# Substitutions in a helical minibinder against a Bacteroides DUF2059 protein

The target was a DUF2059 domain-containing protein from Bacteroides: MRKLFFMAAMCIAMLSMQSAGVYAQDVNGKYKETLYKMMDKSGGLEAVKQMVPQLVGMMKQQAASQPDSFWEDFTKRWTKQFIDKMVERYAPIYQKYLTQGDLEAILAFYDTPVGQKMSAATPPITKEGMQMGQQLGMEIGQQMQSEIANMVSK

The starting design was an 82-residue minibinder: SLMIALLEALLDFAKDQADDEEDKKKVLIVGKAFQKMLKKMMKELSKQDDEESKEELAQLKSMYKQAQAAIEAIEEEIEESN

Folding the sequences together gives this model.
Amino acid sequence: MRKLFFMAAMCIAMLSMQSAGVYAQDVNGKYKETLYKMMDKSGGLEAVKQMVPQLVGMMKQQAASQPDSFWEDFTKRWTKQFIDKMVERYAPIYQKYLTQGDLEAILAFYDTPVGQKMSAATPPITKEGMQMGQQLGMEIGQQMQSEIANMVSK
Amino acid sequence: SLMIALLEALLDFAKDQADDEEDKKKVLIVGKAFQKMLKKMMKELSKQDDEESKEELAQLKSMYKQAQAAIEAIEEEIEESN
Repeated sequence: MRKLFFMAAMCIAMLSMQSAGVYAQDVNGKYKETLYKMMDKSGGLEAVKQMVPQLVGMMKQQAASQPDSFWEDFTKRWTKQFIDKMVERYAPIYQKYLTQGDLEAILAFYDTPVGQKMSAATPPITKEGMQMGQQLGMEIGQQMQSEIANMVSK
Repeated sequence: SLMIALLEALLDFAKDQADDEEDKKKVLIVGKAFQKMLKKMMKELSKQDDEESKEELAQLKSMYKQAQAAIEAIEEEIEESN
């Protein structure tokens, strides 16, 4: 339940940036297509690709009268639309720092054996890193409570 | 403004499907399912009593109202074209 609230809030935040400040975008289509491929091959779109089916699954439970093909079609269309808008908004930001040639070099890296290994490892490393960060936060919190208790006893 | 993003996705479906009654009906089905999901989330969130939960609840309530307005507008368009 809390995980789905966070995912919904992230979706809303990402789309609200388009509403709050639309700037003239003058990024060509080749750059945007290459950026999409780079984000996809790096594993950077995996969170979105996993989040949308989970949200649709919750909606499907609330309106189960439609066949699975209806919800599959909606999932595919909404995922594509969200990713396309995300790439459109990120393209002018990326272009300030990375050229077309830089994106192509990054794509070529992900086609190497170590690049493919890194792409496959990124999601589980991110997940384990988040779990470790939560555990570290609890340990620091307990340490702070112990230090406060020692200060009071003195 | 954060809660506008999912509503804009639903409105974008409606705008892209303005001339096709079948796709408007599909958007209504999804929109109503979305509202039911929000209502369930609001019910669970209302059981919590911290300030963060109260703020999130207010955002979900606003999204629910905006989804309702969009659904009613689409339903009116279907009725007027018939």

The site was a largely helical target surface rich in methionines and aromatic residues. On binder helix 1, Ala9 touched target Trp78, Phe13 lay against target Phe74, Arg77 and Trp78, and Asp12 formed a salt bridge with target Lys85. Binder helix 2 ran across target Met58, Met59, Gln62, Gln66, Phe70 and Phe74.

All structures and binding effects here were computed, not measured. Each mutant was made from, and compared with, the current lead, initially the starting design.

## p.Leu2Asp + p.Ala33Val

The pair p.Leu2Asp + p.Ala33Val was predicted to be severely damaging. Binder Leu2 had grazed target Ile12, Ala13 and Ser16, and binder Ala33 had rested on target Met59. The mutant could not be placed reliably. Charge near a greasy surface or crowding at position 33 could have been responsible.

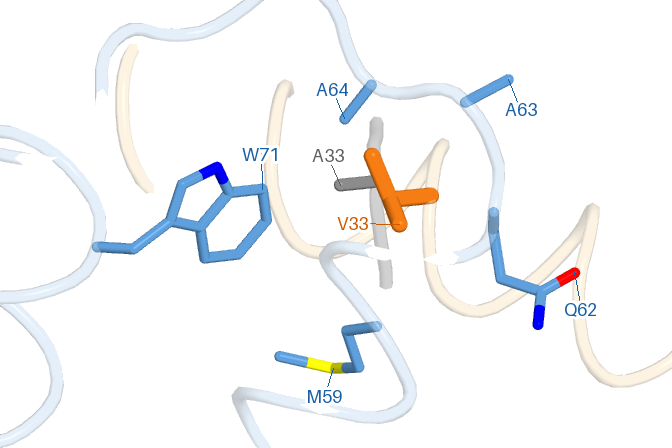
Position 33 in p.Ala33Val near target Met59, Gln62 and Trp71, with the old side chain gray, the new one orange and target residues blue. The close-ups each come from a single predicted structure, whose polar contacts are dashed; the discussion ignores those that don't recur across predictions.

## p.Ala9Ile + p.Leu45Ser

With p.Ala9Ile + p.Leu45Ser, predicted affinity stayed about level, and neither was kept. Binder residue 9 traded target Trp78 for Leu15 and Phe82, while residue 45 had no lasting target contact in either form. Binder Asp16 gained a hydrogen bond to target Gln81 and binder Met41 reached target Met1, without net benefit.

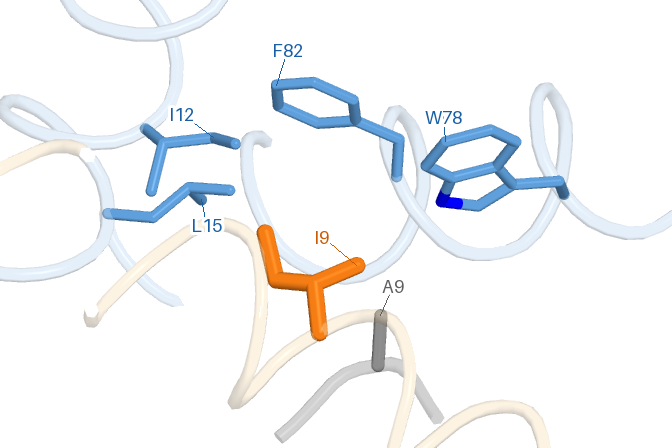
The p.Ala9Ile substitution beside target Ile12, Leu15, Trp78 and Phe82.

## p.Leu10Ala + p.Phe13Met

The modelled interaction got stronger with p.Leu10Ala + p.Phe13Met, and this mutant became the current lead. Binder Leu10 had made no stable target contact, whereas Ala10 sat against target Trp78. Binder Met13 kept the phenylalanine's partners and added target Gln81.

The binder also repositioned, bringing its Leu2 and Ala5 onto target Phe82 and its Leu6 onto target Val52. A small residue and a flexible one may have let helix 1 settle around the tryptophan, but neither was tested alone.

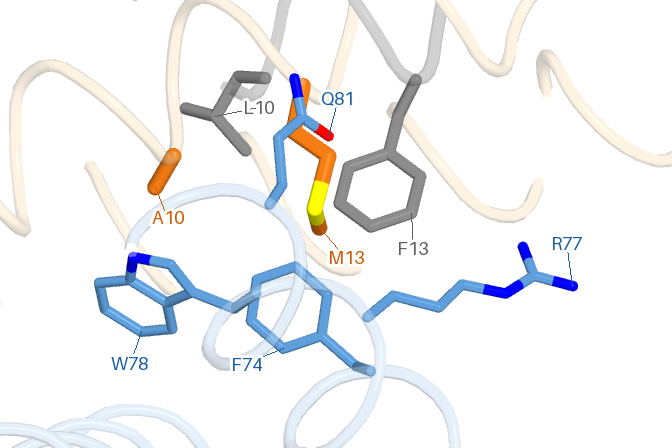
The p.Leu10Ala + p.Phe13Met pair with target Phe74, Arg77, Trp78 and Gln81, the old binder overlaid on the new pose.

## p.Met3Phe

Predicted affinity decreased with p.Met3Phe, so it was dropped. On binder helix 1, Met3 had contacted target Met51, while Phe3 met target Leu55 in a shifted pose. Binder Leu2 lost target Ala47, and binder Lys40 lost target Gln62. The rigid ring perhaps fitted only at the expense of packing elsewhere.

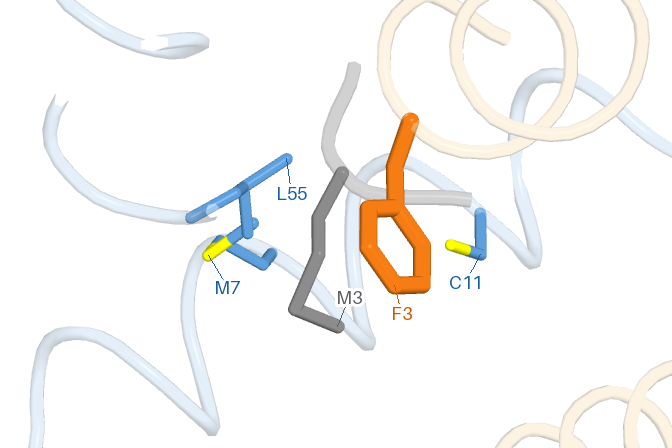
The p.Met3Phe substitution near target Met7, Cys11 and Leu55, the old binder overlaid on the new pose.

## p.Ala9Val

The p.Ala9Val substitution was predicted to be advantageous and was carried forward. Binder Val9 retained alanine's contact with target Phe82 and added Gln81, although binder Lys40 lost its packing against target Gln62. A little extra bulk plausibly filled space beside helix 1. Isoleucine had been tried here with another substitution and on a different lead, so the two were not directly comparable.

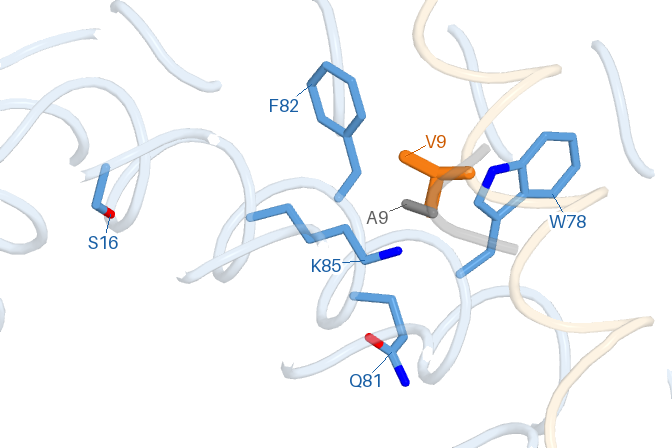
The p.Ala9Val substitution among target Trp78, Gln81, Phe82 and Lys85.

## p.Met13Lys + p.Ile29Leu

Combining p.Met13Lys + p.Ile29Leu was expected to reduce affinity sharply. Binder Met13 had lain in the patch around target Phe74 and Trp78, and binder Ile29 against target Gln66 and Phe70. No dependable pose emerged for the mutant. A lysine beside aromatic rings and the positive target Arg77 was a reasonable suspect, though the leucine could not be cleared.

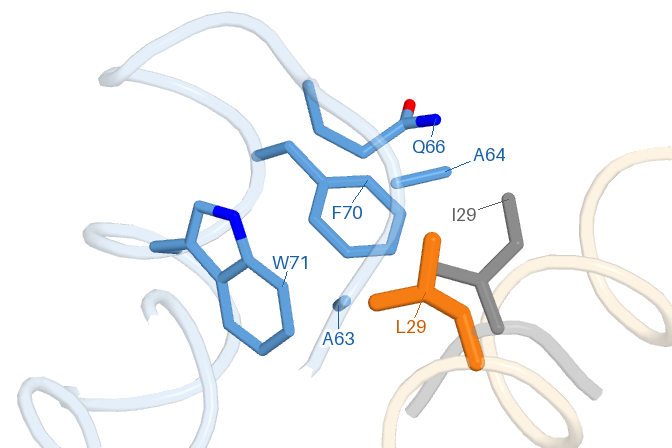
The p.Ile29Leu substitution near target Gln66, Phe70 and Trp71, the mutant overlaid on the earlier pose.

## p.Ala33Phe + p.Met41Leu

The modelled interaction got much weaker with p.Ala33Phe + p.Met41Leu. On binder helix 2, Ala33 had touched target Met59 and Met41 had touched target Met58. The mutant's placement was too uncertain to read new contacts, but replacing a methyl with a benzyl group could have crowded the interface.

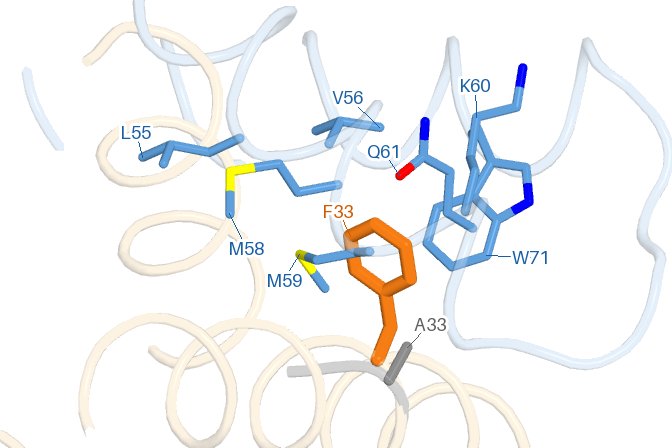
The p.Ala33Phe substitution near target Leu55, Met58, Met59 and Trp71, the mutant overlaid on the earlier pose.

## p.Leu2Lys + p.Val30Ile

Predicted affinity fell steeply for p.Leu2Lys + p.Val30Ile. Binder Leu2 had nestled among target Ala47, Val48, Met51 and Phe82. In the altered pose, Lys2 lay against target Ile12 instead, and binder Met3 reached target Leu55. Binder Ile30 kept valine's partners, target Phe70 and Phe74. This pointed to a lost hydrophobic anchor at position 2, without proving it.

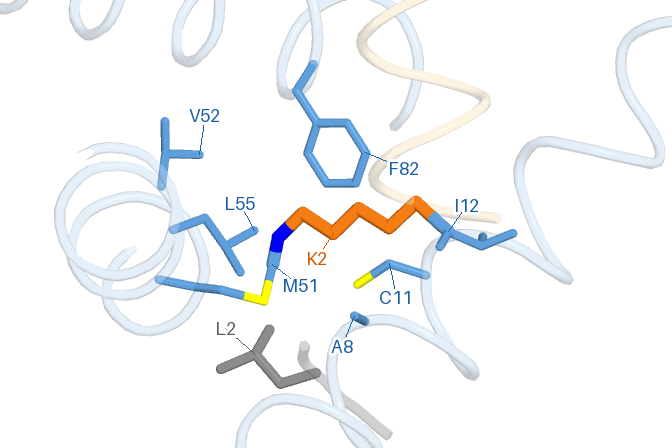
The p.Leu2Lys substitution with target Ile12, Met51 and Phe82, the old binder overlaid on the new pose.

## p.Ala14Leu

The p.Ala14Leu substitution was expected to enhance affinity, and it joined the current lead. Neither side chain at this helix 1 position touched the target consistently, so contacts did not explain the gain. Leucine might have improved the binder's own packing.

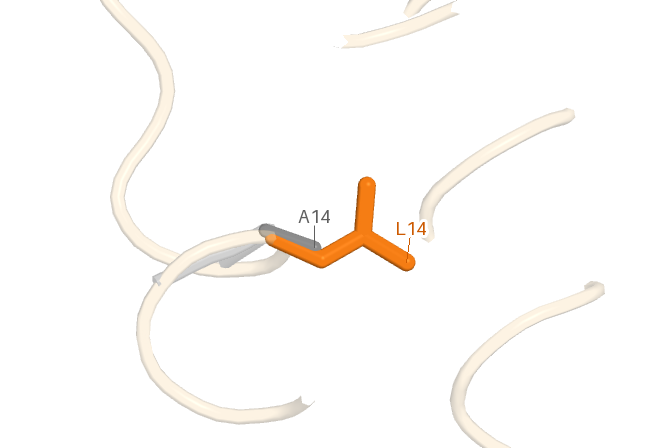
The p.Ala14Leu substitution, the old binder overlaid on the new pose, with no target residue near enough to draw.

## p.Val30Leu

The p.Val30Leu mutant was predicted to be tolerated, with no gain, and valine stayed. Binder Leu30 held on to target Phe70 and Phe74 and also reached Trp71. Valine apparently already covered this aromatic patch adequately.

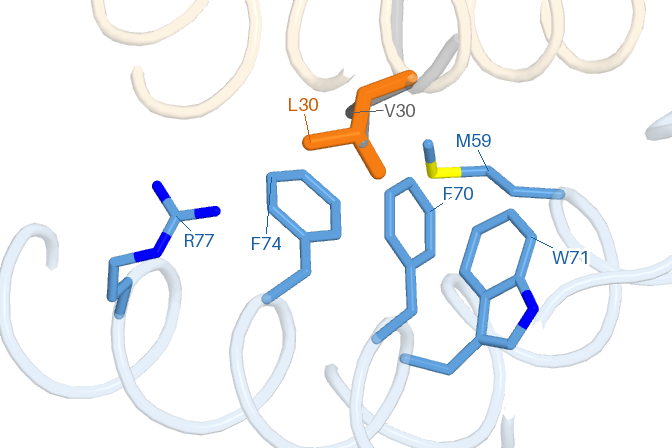
The p.Val30Leu substitution facing target Phe70, Trp71 and Phe74.

## p.Val30Leu + p.Ser62Glu

Pairing p.Val30Leu + p.Ser62Glu left predicted affinity essentially unchanged, and neither was adopted. Binder Leu30 again added target Trp71. Binder residue 62, on helix 3, had no persistent target contact before or after, which probably made its charge unimportant.

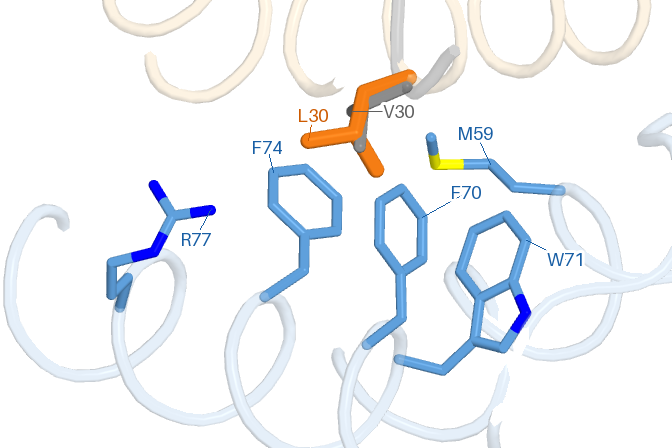
The p.Val30Leu substitution in the double mutant, beside target Phe70, Trp71 and Phe74.

## p.Ala33Phe

On its own, p.Ala33Phe was predicted to be highly damaging. Binder Ala33 had contacted only target Met59, whereas Phe33 also reached target Gln62, Ala63 and Trp71. However, the neighbouring binder Phe34 lost target Met59. The new ring probably acted as a wedge where helix 2 needed to lie close, despite touching more of the target.

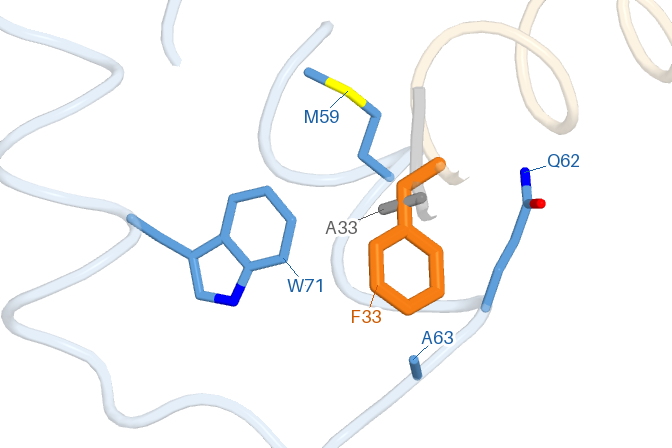
The p.Ala33Phe substitution among target Met59, Gln62, Ala63 and Trp71.

## p.Asp19Lys

The charge reversal p.Asp19Lys made no real difference to the modelled interaction and was not retained. This binder loop position had no regular target partner with either charge.

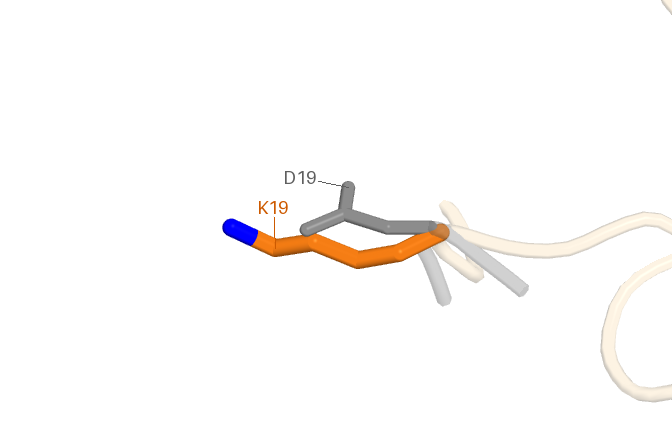
The p.Asp19Lys substitution, with no target residue within drawing range.

## p.Lys26Glu + p.Phe34Leu

Predicted affinity held about steady with p.Lys26Glu + p.Phe34Leu, leaving the current lead in place. Binder Glu26 kept lysine's contact with target Phe70, added Phe74 and formed a salt bridge with target Arg77, but also approached the like-charged target Asp73. Binder Leu34 stayed on target Met59.

As the pose moved, binder Ile29 and Val30 gained target Trp71, and target Leu55 gained binder Met3 but lost binder Met37. Binder Met41 left target Met58. The gains and costs seemingly cancelled.

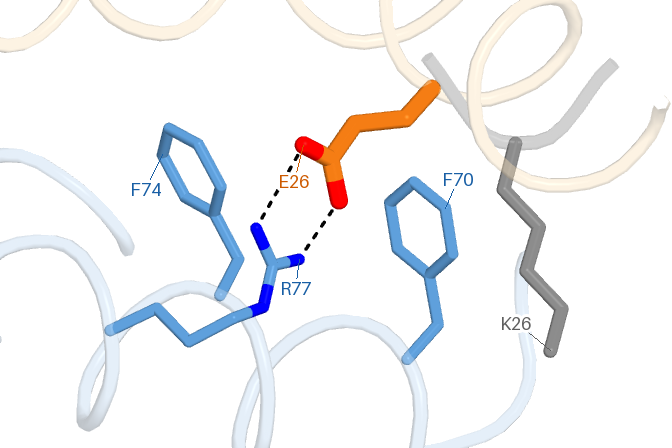
The p.Lys26Glu substitution beside target Phe70, Phe74 and Arg77.

## p.Gln17Glu

The p.Gln17Glu substitution was predicted to be neutral and was set aside. Neither side chain in this binder loop engaged the target steadily. A hydrogen bond appeared between binder Lys36 and the backbone of target Gln62, with no evident payoff.

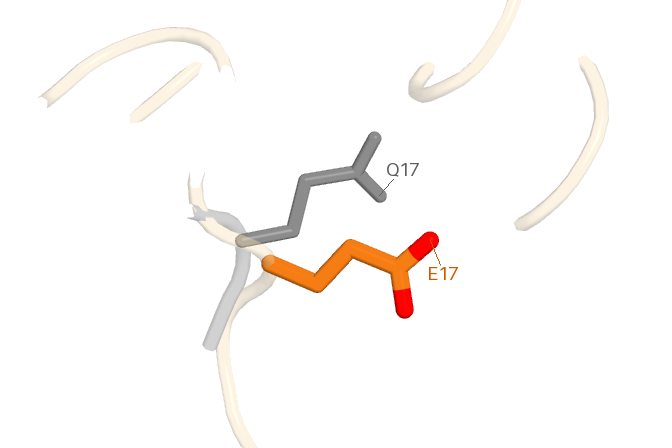
The p.Gln17Glu substitution, with no target residue close enough to show.

## p.Phe34Leu

Alone, p.Phe34Leu was expected to leave affinity much the same, and phenylalanine remained. Binder Leu34 only brushed target Met59, where the ring had packed, and binder Met41 again lost target Met58. This end of the interface seemed to tolerate some loosening.

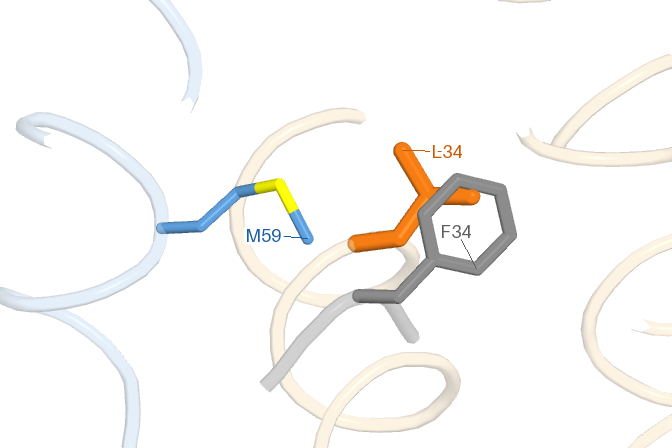
The p.Phe34Leu substitution next to target Met59.

## p.Ile29Val

With p.Ile29Val, the modelled interaction was about as strong as before, so isoleucine stayed. Binder Val29 still reached target Gln66 and Phe70, suggesting that the extra carbon was dispensable.

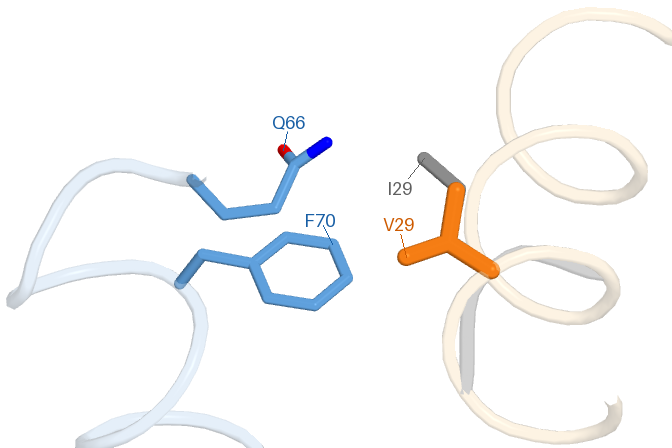
The p.Ile29Val substitution against target Gln66 and Phe70.

## p.Lys40Ile

The p.Lys40Ile mutant was predicted to be tolerated without improvement and was not kept. On binder helix 2, Lys40 had only skimmed target Gln62, while Ile40 packed against it. Covering a polar side chain with a hydrocarbon presumably offered little.

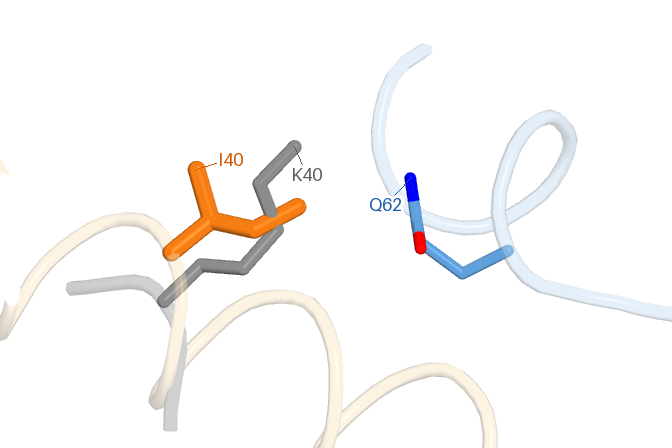
The p.Lys40Ile substitution beside target Gln62.

## p.Lys40Arg

Predicted affinity hardly moved with p.Lys40Arg, and lysine was retained. Binder Arg40 preserved both the positive charge and the glancing contact with target Gln62.

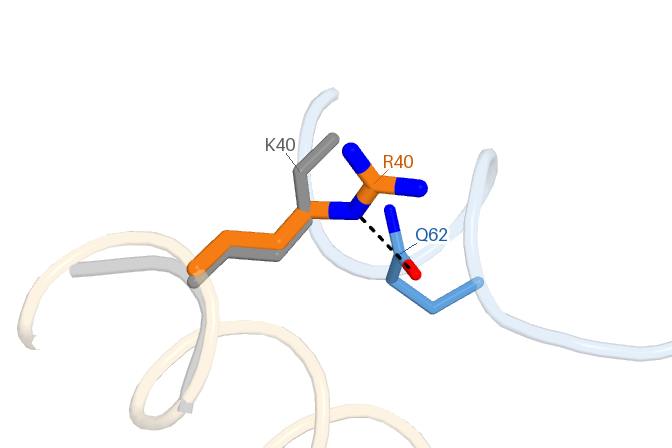
The p.Lys40Arg substitution near target Gln62.

## The final design and what the target wants

The best design carried p.Ala9Val + p.Leu10Ala + p.Phe13Met + p.Ala14Leu. Its predicted interaction was far stronger than that of the starting design, and its interface was modelled with confidence.

Final sequence: SLMIALLEVALDMLKDQADDEEDKKKVLIVGKAFQKMLKKMMKELSKQDDEESKEELAQLKSMYKQAQAAIEAIEEEIEESN

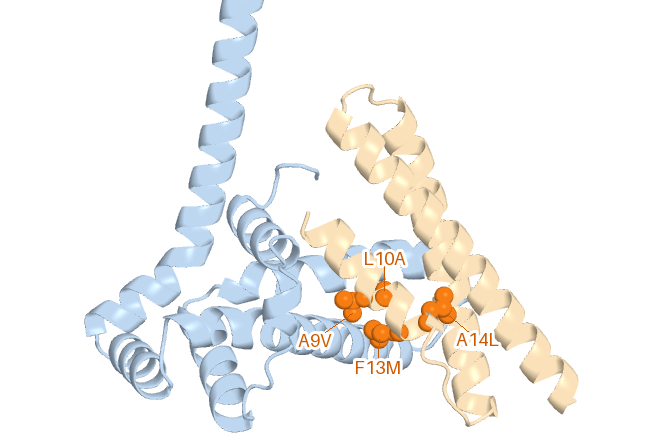
The whole final complex, with the target pale blue, the binder pale orange and side chains that differ from the start as orange spheres.

On binder helix 1, the predictions favored a closely fitted hydrophobic face. Leu2 and Leu6 covered the region around target Met51 and Phe82, and the modestly sized Val9 met target Gln81 and Phe82. Small Ala10 and flexible Met13, favored as a pair, lay against target Trp78, while Asp12 supplied a salt bridge to target Lys85. Leucine was also preferred at binder position 14, despite lacking a steady target contact.

On binder helix 2, they favored keeping alanine at 33 against target Met59, with aliphatic residues at 29 and 30 over target Phe70. Binder Met37 spanned target Leu55, Met58 and Met59 but was never varied. Binder positions 26, 34 and 40 accepted the alternatives tried.

The predictions argued against phenylalanine at binder positions 33 and 3 and, less conclusively because those substitutions came in pairs, against charge at 2 or lysine at 13. Overall they favored side chains sized to let both helices lie close to the target, since extra contacts alone often brought no predicted gain.